The starting design was a 69-residue minibinder, modelled with an N-terminal loop and two helices lying against the glycine cleavage system H protein.

Target sequence: MNIGGHQIPEELYYDKEHYWLRPEGELLVMGMTDFAQKLAGEIVYVQLPLEGKALSAGKKFAKVESGKWVGKVFAPLDGELVESNIALEDNPGLINSDPYGQGWMFKIRPADMADLDGLIHGAAAIQAWMTEEMAKHGK

Starting design: QFDIFEPRDDNDERFAFIEAIRAEYRILRRIRRYLRKLLARDPDNEFVAEAIDIIEEEMEFLEEFLDRN

Modelled complex:
Amino acid sequence: MNIGGHQIPEELYYDKEHYWLRPEGELLVMGMTDFAQKLAGEIVYVQLPLEGKALSAGKKFAKVESGKWVGKVFAPLDGELVESNIALEDNPGLINSDPYGQGWMFKIRPADMADLDGLIHGAAAIQAWMTEEMAKHGK
Amino acid sequence: QFDIFEPRDDNDERFAFIEAIRAEYRILRRIRRYLRKLLARDPDNEFVAEAIDIIEEEMEFLEEFLDRN
Repeated sequence: MNIGGHQIPEELYYDKEHYWLRPEGELLVMGMTDFAQKLAGEIVYVQLPLEGKALSAGKKFAKVESGKWVGKVFAPLDGELVESNIALEDNPGLINSDPYGQGWMFKIRPADMADLDGLIHGAAAIQAWMTEEMAKHGK
Repeated sequence: QFDIFEPRDDNDERFAFIEAIRAEYRILRRIRRYLRKLLARDPDNEFVAEAIDIIEEEMEFLEEFLDRN
């Protein structure tokens, strides 16, 4: 769907920090939303940890930087980091140009797949949340 | 209201040091990737396996620094 000029696929899950998650079998693919990458500007650095890193919900496990800004990446749920997208090492701008495709950042194995139920999903919930977020960020 | 990002500090000597650590981590990752390809072709090569272990230990050490900075 498109809300206020921002692409936000209705089939994905979202955390309140504007990261998307896509279920793929037992894994979740994670990345930055179209809205978030526009707010950040051109991404110049992404921390890409080694696989096997333990993730605890709400705790920082990586960082993202643009020319002016530093963003922390918080784990959306308990689990394990299975893969970092190494293409972002040399081409972090993929987050800007293709946030829901080639700009994917991490693959996570959740400790409990039911934890997805605590995330924002479904067209109505996504629309309500995005409307509120756009108002907060004063565009 | 909070921005989802904090301002960068570009003028700190600490920032220059952090950039050097990031460059080192990137080099180690490239070496690790190459060594893993060698090991896949020769799984019993103890020298390659040990080199990977050494590289991973150093990467984990640098990652602890990057997590805190």

The binder's loop ran alongside target residues K68 to K72, pairing backbone to backbone. Its first helix presented arginines to acidic target side chains, and its second lay across the target's Q47 to K53 stretch. All structures and binding outcomes described here were computed, and none was measured.

The first mutant, E6K, changed a loop glutamate that bonded to the backbone of target V70 and formed a salt bridge with K72. With this edit, recognition was predicted to continue essentially unaltered, and it was not kept. The backbone bond survived while like charges met, suggesting that the salt bridge mattered little.

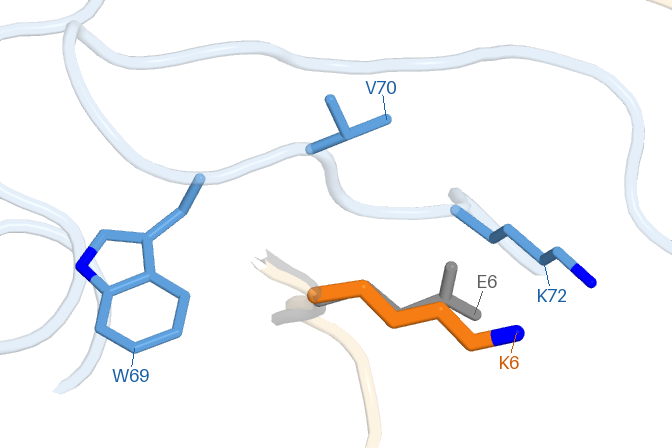
E6K beside target W69, V70 and K72, with the old side chain gray, the new one orange and target residues blue. In every panel, a dashed line is a polar contact in that particular model; the text goes by what most predictions agree on, which may be fewer bonds.

E63W replaced a second-helix glutamate that touched target P49, hydrogen-bonded to the L50 backbone and paired with K53. The mutant showed reduced predicted binding. Tryptophan lay against target Q47, L48 and P49, which apparently did not repay the polar contacts lost here and at binder D67.

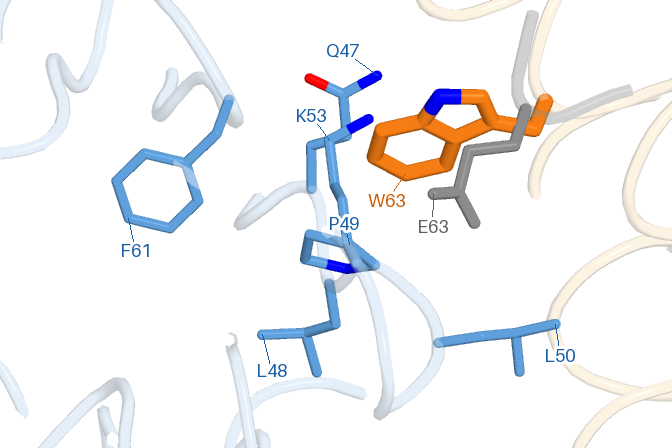
E63W with target Q47 to L50 and K53.

F5H/R26H/L66M altered a loop phenylalanine resting on target A40, W69 and G71, a first-helix arginine contacting E89 and D90, and a peripheral second-helix leucine. Together, the edits gave a severely compromised predicted affinity. No reliable pose emerged, so the damage could not be traced to any one contact or edit.

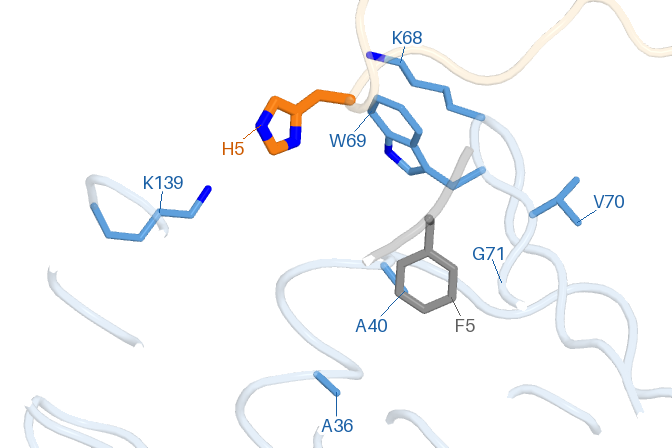
F5H, overlaid on the earlier pose, with target A40, W69 and G71.

R22A removed a first-helix side chain that lay against target Y45 and paired with E65, close to K63. Recognition was expected to deteriorate sharply, and the binder could not be placed with confidence. The arginine's packing and salt bridge probably outweighed any repulsion from the lysine.

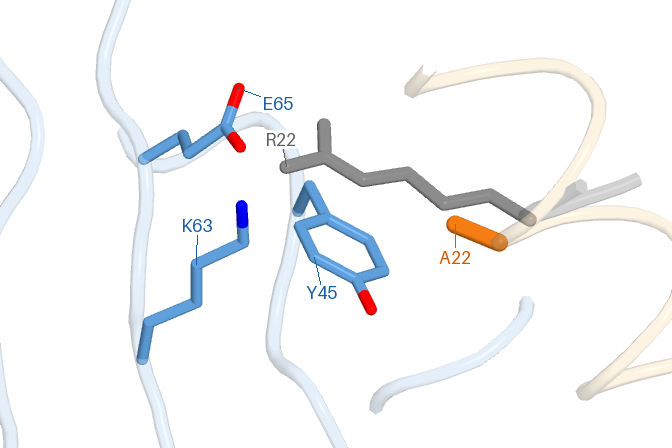
R22A with target Y45, K63 and E65.

E6A/Y25S/E63D shortened the glutamates paired with target K72 and K53, along with a first-helix tyrosine that grazed L48 to L50. This mutant showed weaker computed binding. Its placement was uncertain, leaving the cause unresolved.

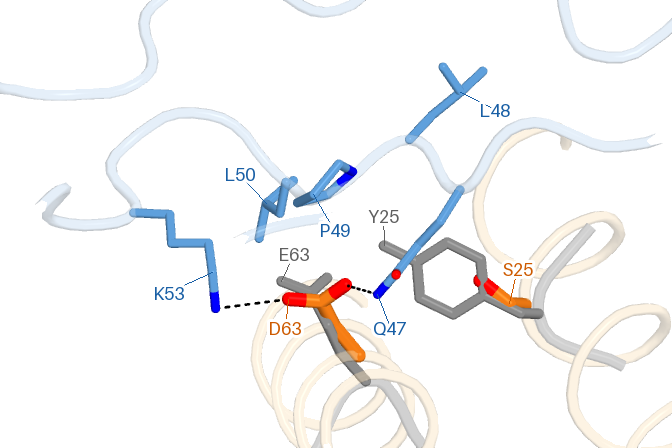
E63D and Y25S with target Q47 to L50 and K53.

E6Q/R8I/R26A replaced the salt-bridge partners of target K72, E65 and D90; in the binder's loop, R8 also contacted target S66 and K68 to V70. Introduced together, these edits lowered the predicted affinity. Backbone pairing persisted, but the salt bridges disappeared, as did the contacts of position 8 with S66 and V70. Since E6K had been tolerated, the lost arginines were the likelier cause.

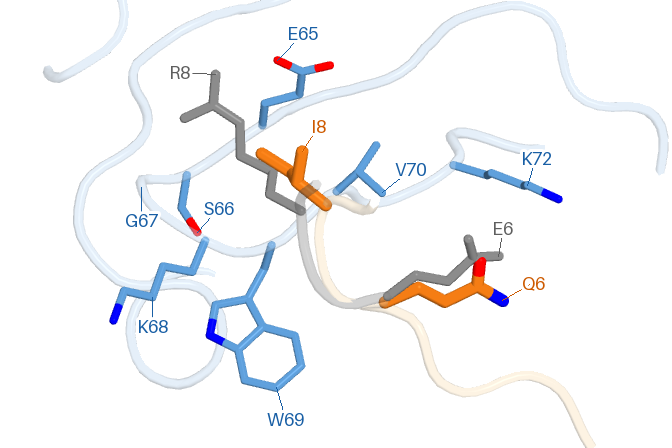
R8I and E6Q with target E65 to V70 and K72.

F2W enlarged a loop residue that only brushed target H137. Recognition was predicted to stay about the same, so the starting design remained the best design so far. Tryptophan reached target H18, F35, A36, L39 and H137, and the contacts did not explain why this brought no gain.

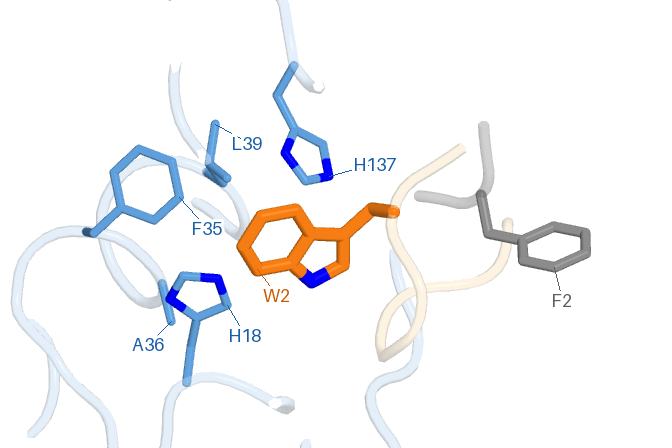
F2W with target H18, F35, A36, L39 and H137.

R8V/R22A/E63D removed the arginines paired with target E65 and shortened the glutamate paired with K53. The mutant showed greatly reduced predicted binding and no dependable pose. R22A, already damaging alone, could have sufficed to explain this.

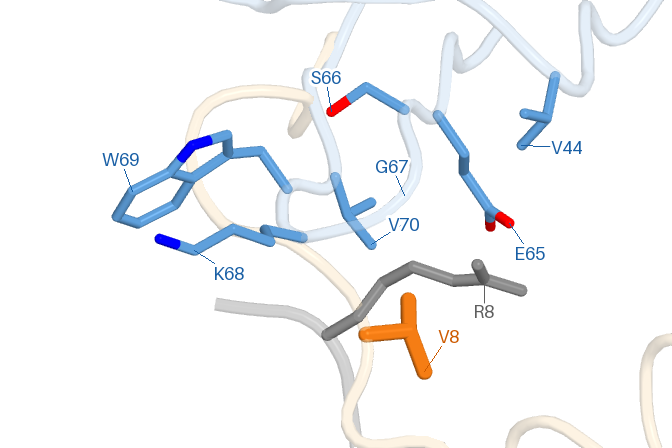
R8V, overlaid on the earlier pose, with target V44 and E65 to V70.

R22Q put a neutral, polar residue in place of the arginine contacting target Y45 and E65. In the binder, it gave a far poorer computed affinity, again without a trustworthy pose. As neither alanine nor glutamine could substitute, the site probably required arginine's reach, its charge or both.

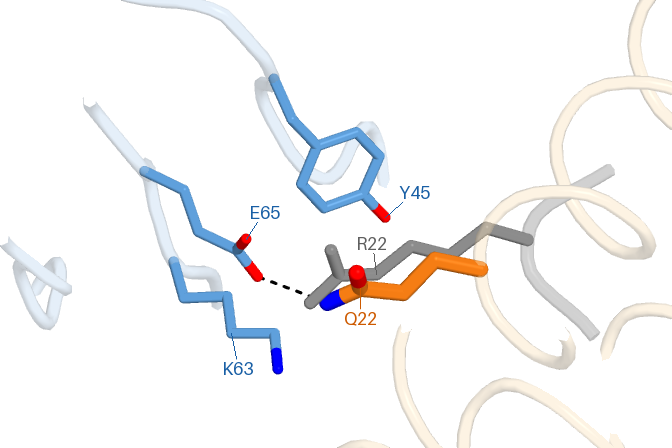
R22Q with target Y45, K63 and E65.

F5W enlarged the loop ring that sat on target A40, W69 and G71. With this edit, recognition was predicted to improve, and the mutant became the best design so far. Tryptophan retained those neighbours and added M32, V64 and V70, while binder F2 settled against target A36 and L39. The larger ring seemingly filled a hydrophobic hollow more completely.

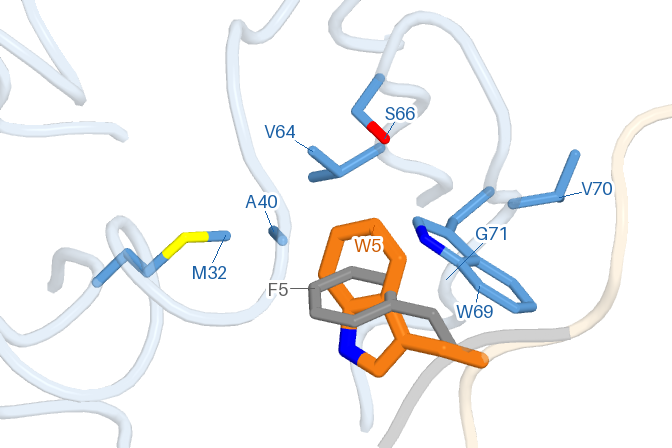
F5W with target M32, A40, V64 and W69 to G71.

On that background, L66F changed a second-helix leucine that skimmed target Q47 and K60. The mutant showed essentially unchanged predicted binding and was set aside. Phenylalanine leaned on Q47 and bonded to K60 through its backbone, but losses elsewhere, including the salt bridge from binder E63 to target K53, may have offset this.

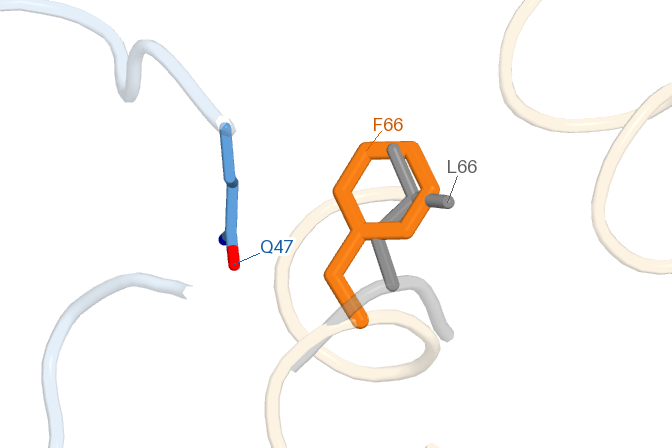
L66F with target Q47.

D67L replaced a second-helix aspartate that hydrogen-bonded to target Q47, paired with K53 and bonded through its backbone to K60. Once introduced, it improved the predicted affinity and was carried forward with F5W. Leucine nestled against target K60, F61 and A62, and binder Y25, E63 and L66 formed new hydrogen bonds. This patch, including the hydrocarbon stem of its lysine, apparently suited a nonpolar partner.

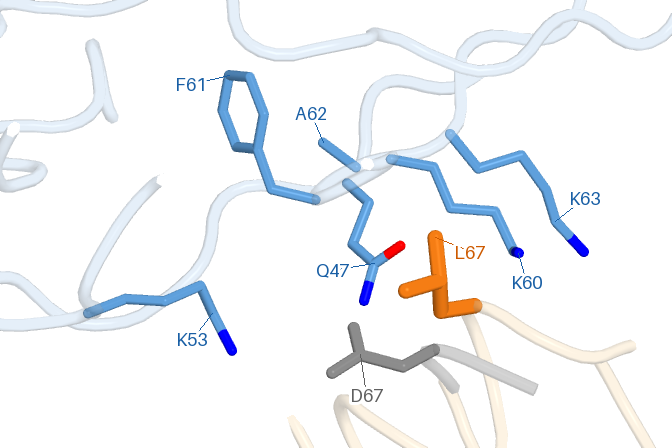
D67L with target Q47, K53 and K60 to K63.

Q1P/Y25H/E63D changed the N-terminal residue, which had no stable contact, the tyrosine now bonded to the backbone of target L48, and the glutamate contacting Q47, P49, L50 and K53. Recognition was expected to remain much as before, and the edits were not adopted. Proline met target W69, histidine scarcely reached L48, and aspartate lost only the salt bridge. Gains and losses may have cancelled, or each may have been small.

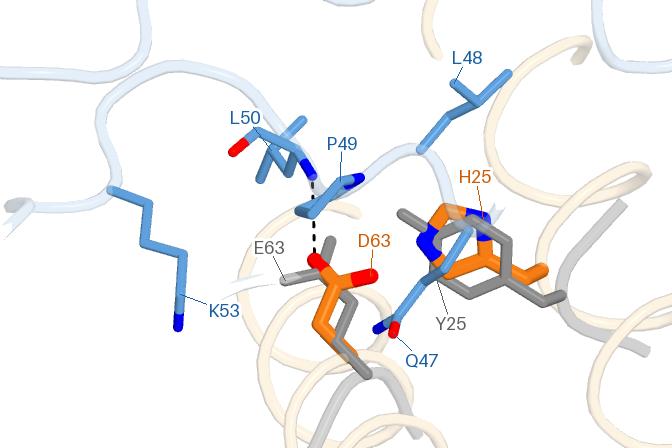
E63D and Y25H with target Q47 to L50 and K53.

F2Y added a hydroxyl to the loop ring now resting on target A36, L39 and A40. The mutant showed about the same computed binding and was not retained. Tyrosine touched target H18 and L39; taken with F2W, this suggested a site that accepted various aromatic rings.

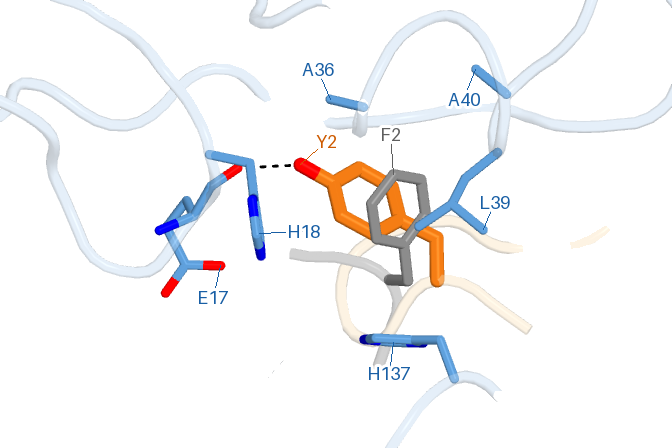
F2Y with target H18, A36, L39 and A40.

R29Y replaced a first-helix arginine that bonded to the backbone of target L48, lay against I86 and paired with E89. Introduced into the binder, it severely compromised the predicted affinity. Tyrosine kept only the I86 contact. Although binder R26 took up a salt bridge with E89, this apparently could not replace an arginine linking separate parts of the target.

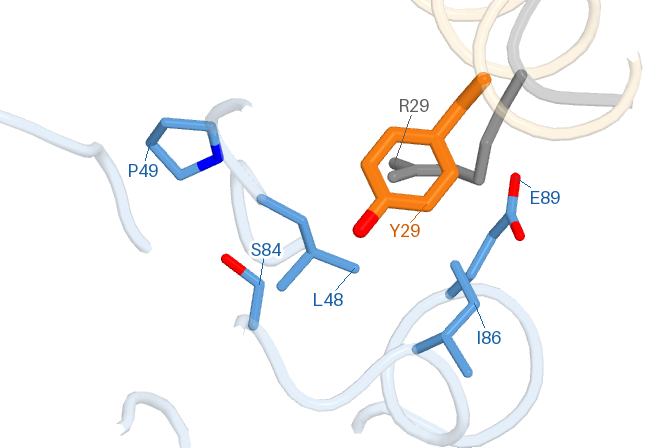
R29Y with target L48, I86 and E89.

R26L/L66D/L67V altered residues that touched target E89, K63 and K60 to A62, respectively. The mutant showed much weaker predicted binding. L26 still met E89, and D66 gained bonds to target Y45 and K63, but V67 no longer reached F61 and binder E63 lost its salt bridge. Poorer packing, or the low helix propensity of aspartate and valine, may have contributed, though no edit was isolated.

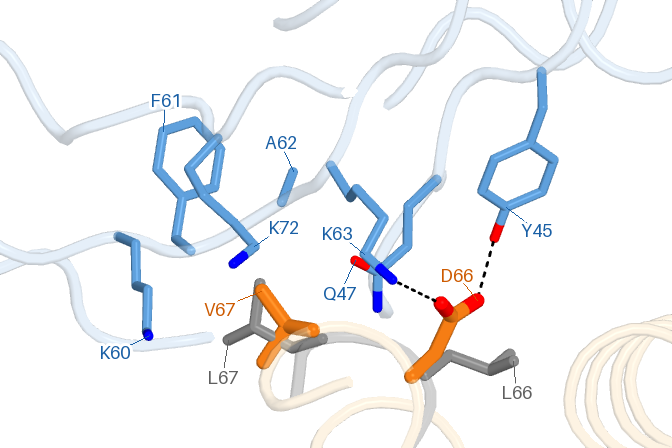
L67V and L66D with target Y45 and K60 to K63.

Q1P/D12S/E60Y changed two loop residues without lasting target contacts and a second-helix glutamate at the edge of target L50. This mutant showed improved predicted binding and was kept. Proline lay against target L39 and W69, tyrosine covered L50, and serine stayed unengaged. Added nonpolar packing was a plausible cause, but no single edit could be credited.

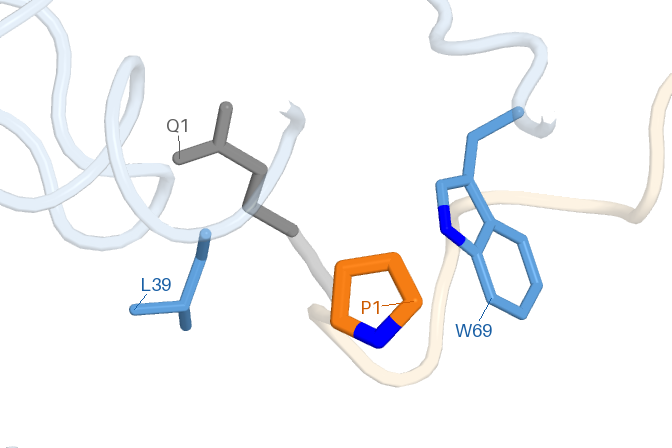
Q1P, with the old binder overlaid on the new pose, beside target L39 and W69.

The best design overall carried Q1P/F5W/D12S/E60Y/D67L. Its interface was modelled with confidence, and it was predicted to bind far better than the starting design.

Final design: PFDIWEPRDDNSERFAFIEAIRAEYRILRRIRRYLRKLLARDPDNEFVAEAIDIIEEEMYFLEEFLLRN

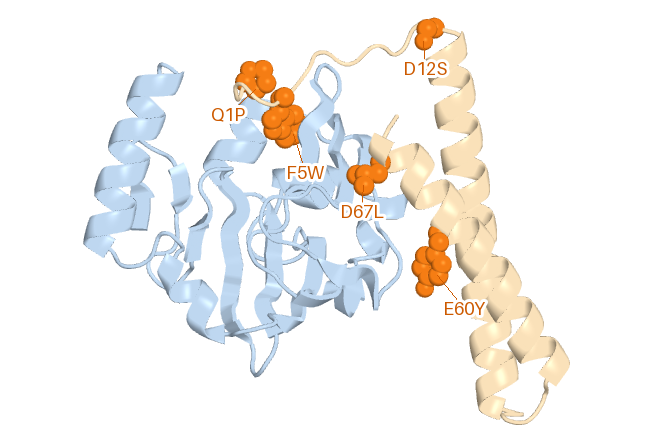
The final complex, with the target pale blue, the binder pale orange and side chains that differ from the start as orange spheres.

Taken together, the predictions favored a binder that combined arginine anchors with well-placed hydrophobic side chains. Binder R22, facing target Y45 and E65, and R29, spanning target L48 to E89, were the clearest requirements; support for R8 came only from combined edits. The loop did best with tryptophan at position 5, reaching target M32 and V64, and the second helix with leucine at 67 against target K60 to A62. Proline at 1, serine at 12 and tyrosine at 60 were favored as a group. Position 2 tolerated each aromatic ring tried, and position 6, which bonded through its backbone, tolerated charge reversal. The predictions argued against replacing the anchoring arginines, placing a bulky ring at 63 where an acidic side chain bonded to the backbone of target L50, and combining L26 with D66 and V67.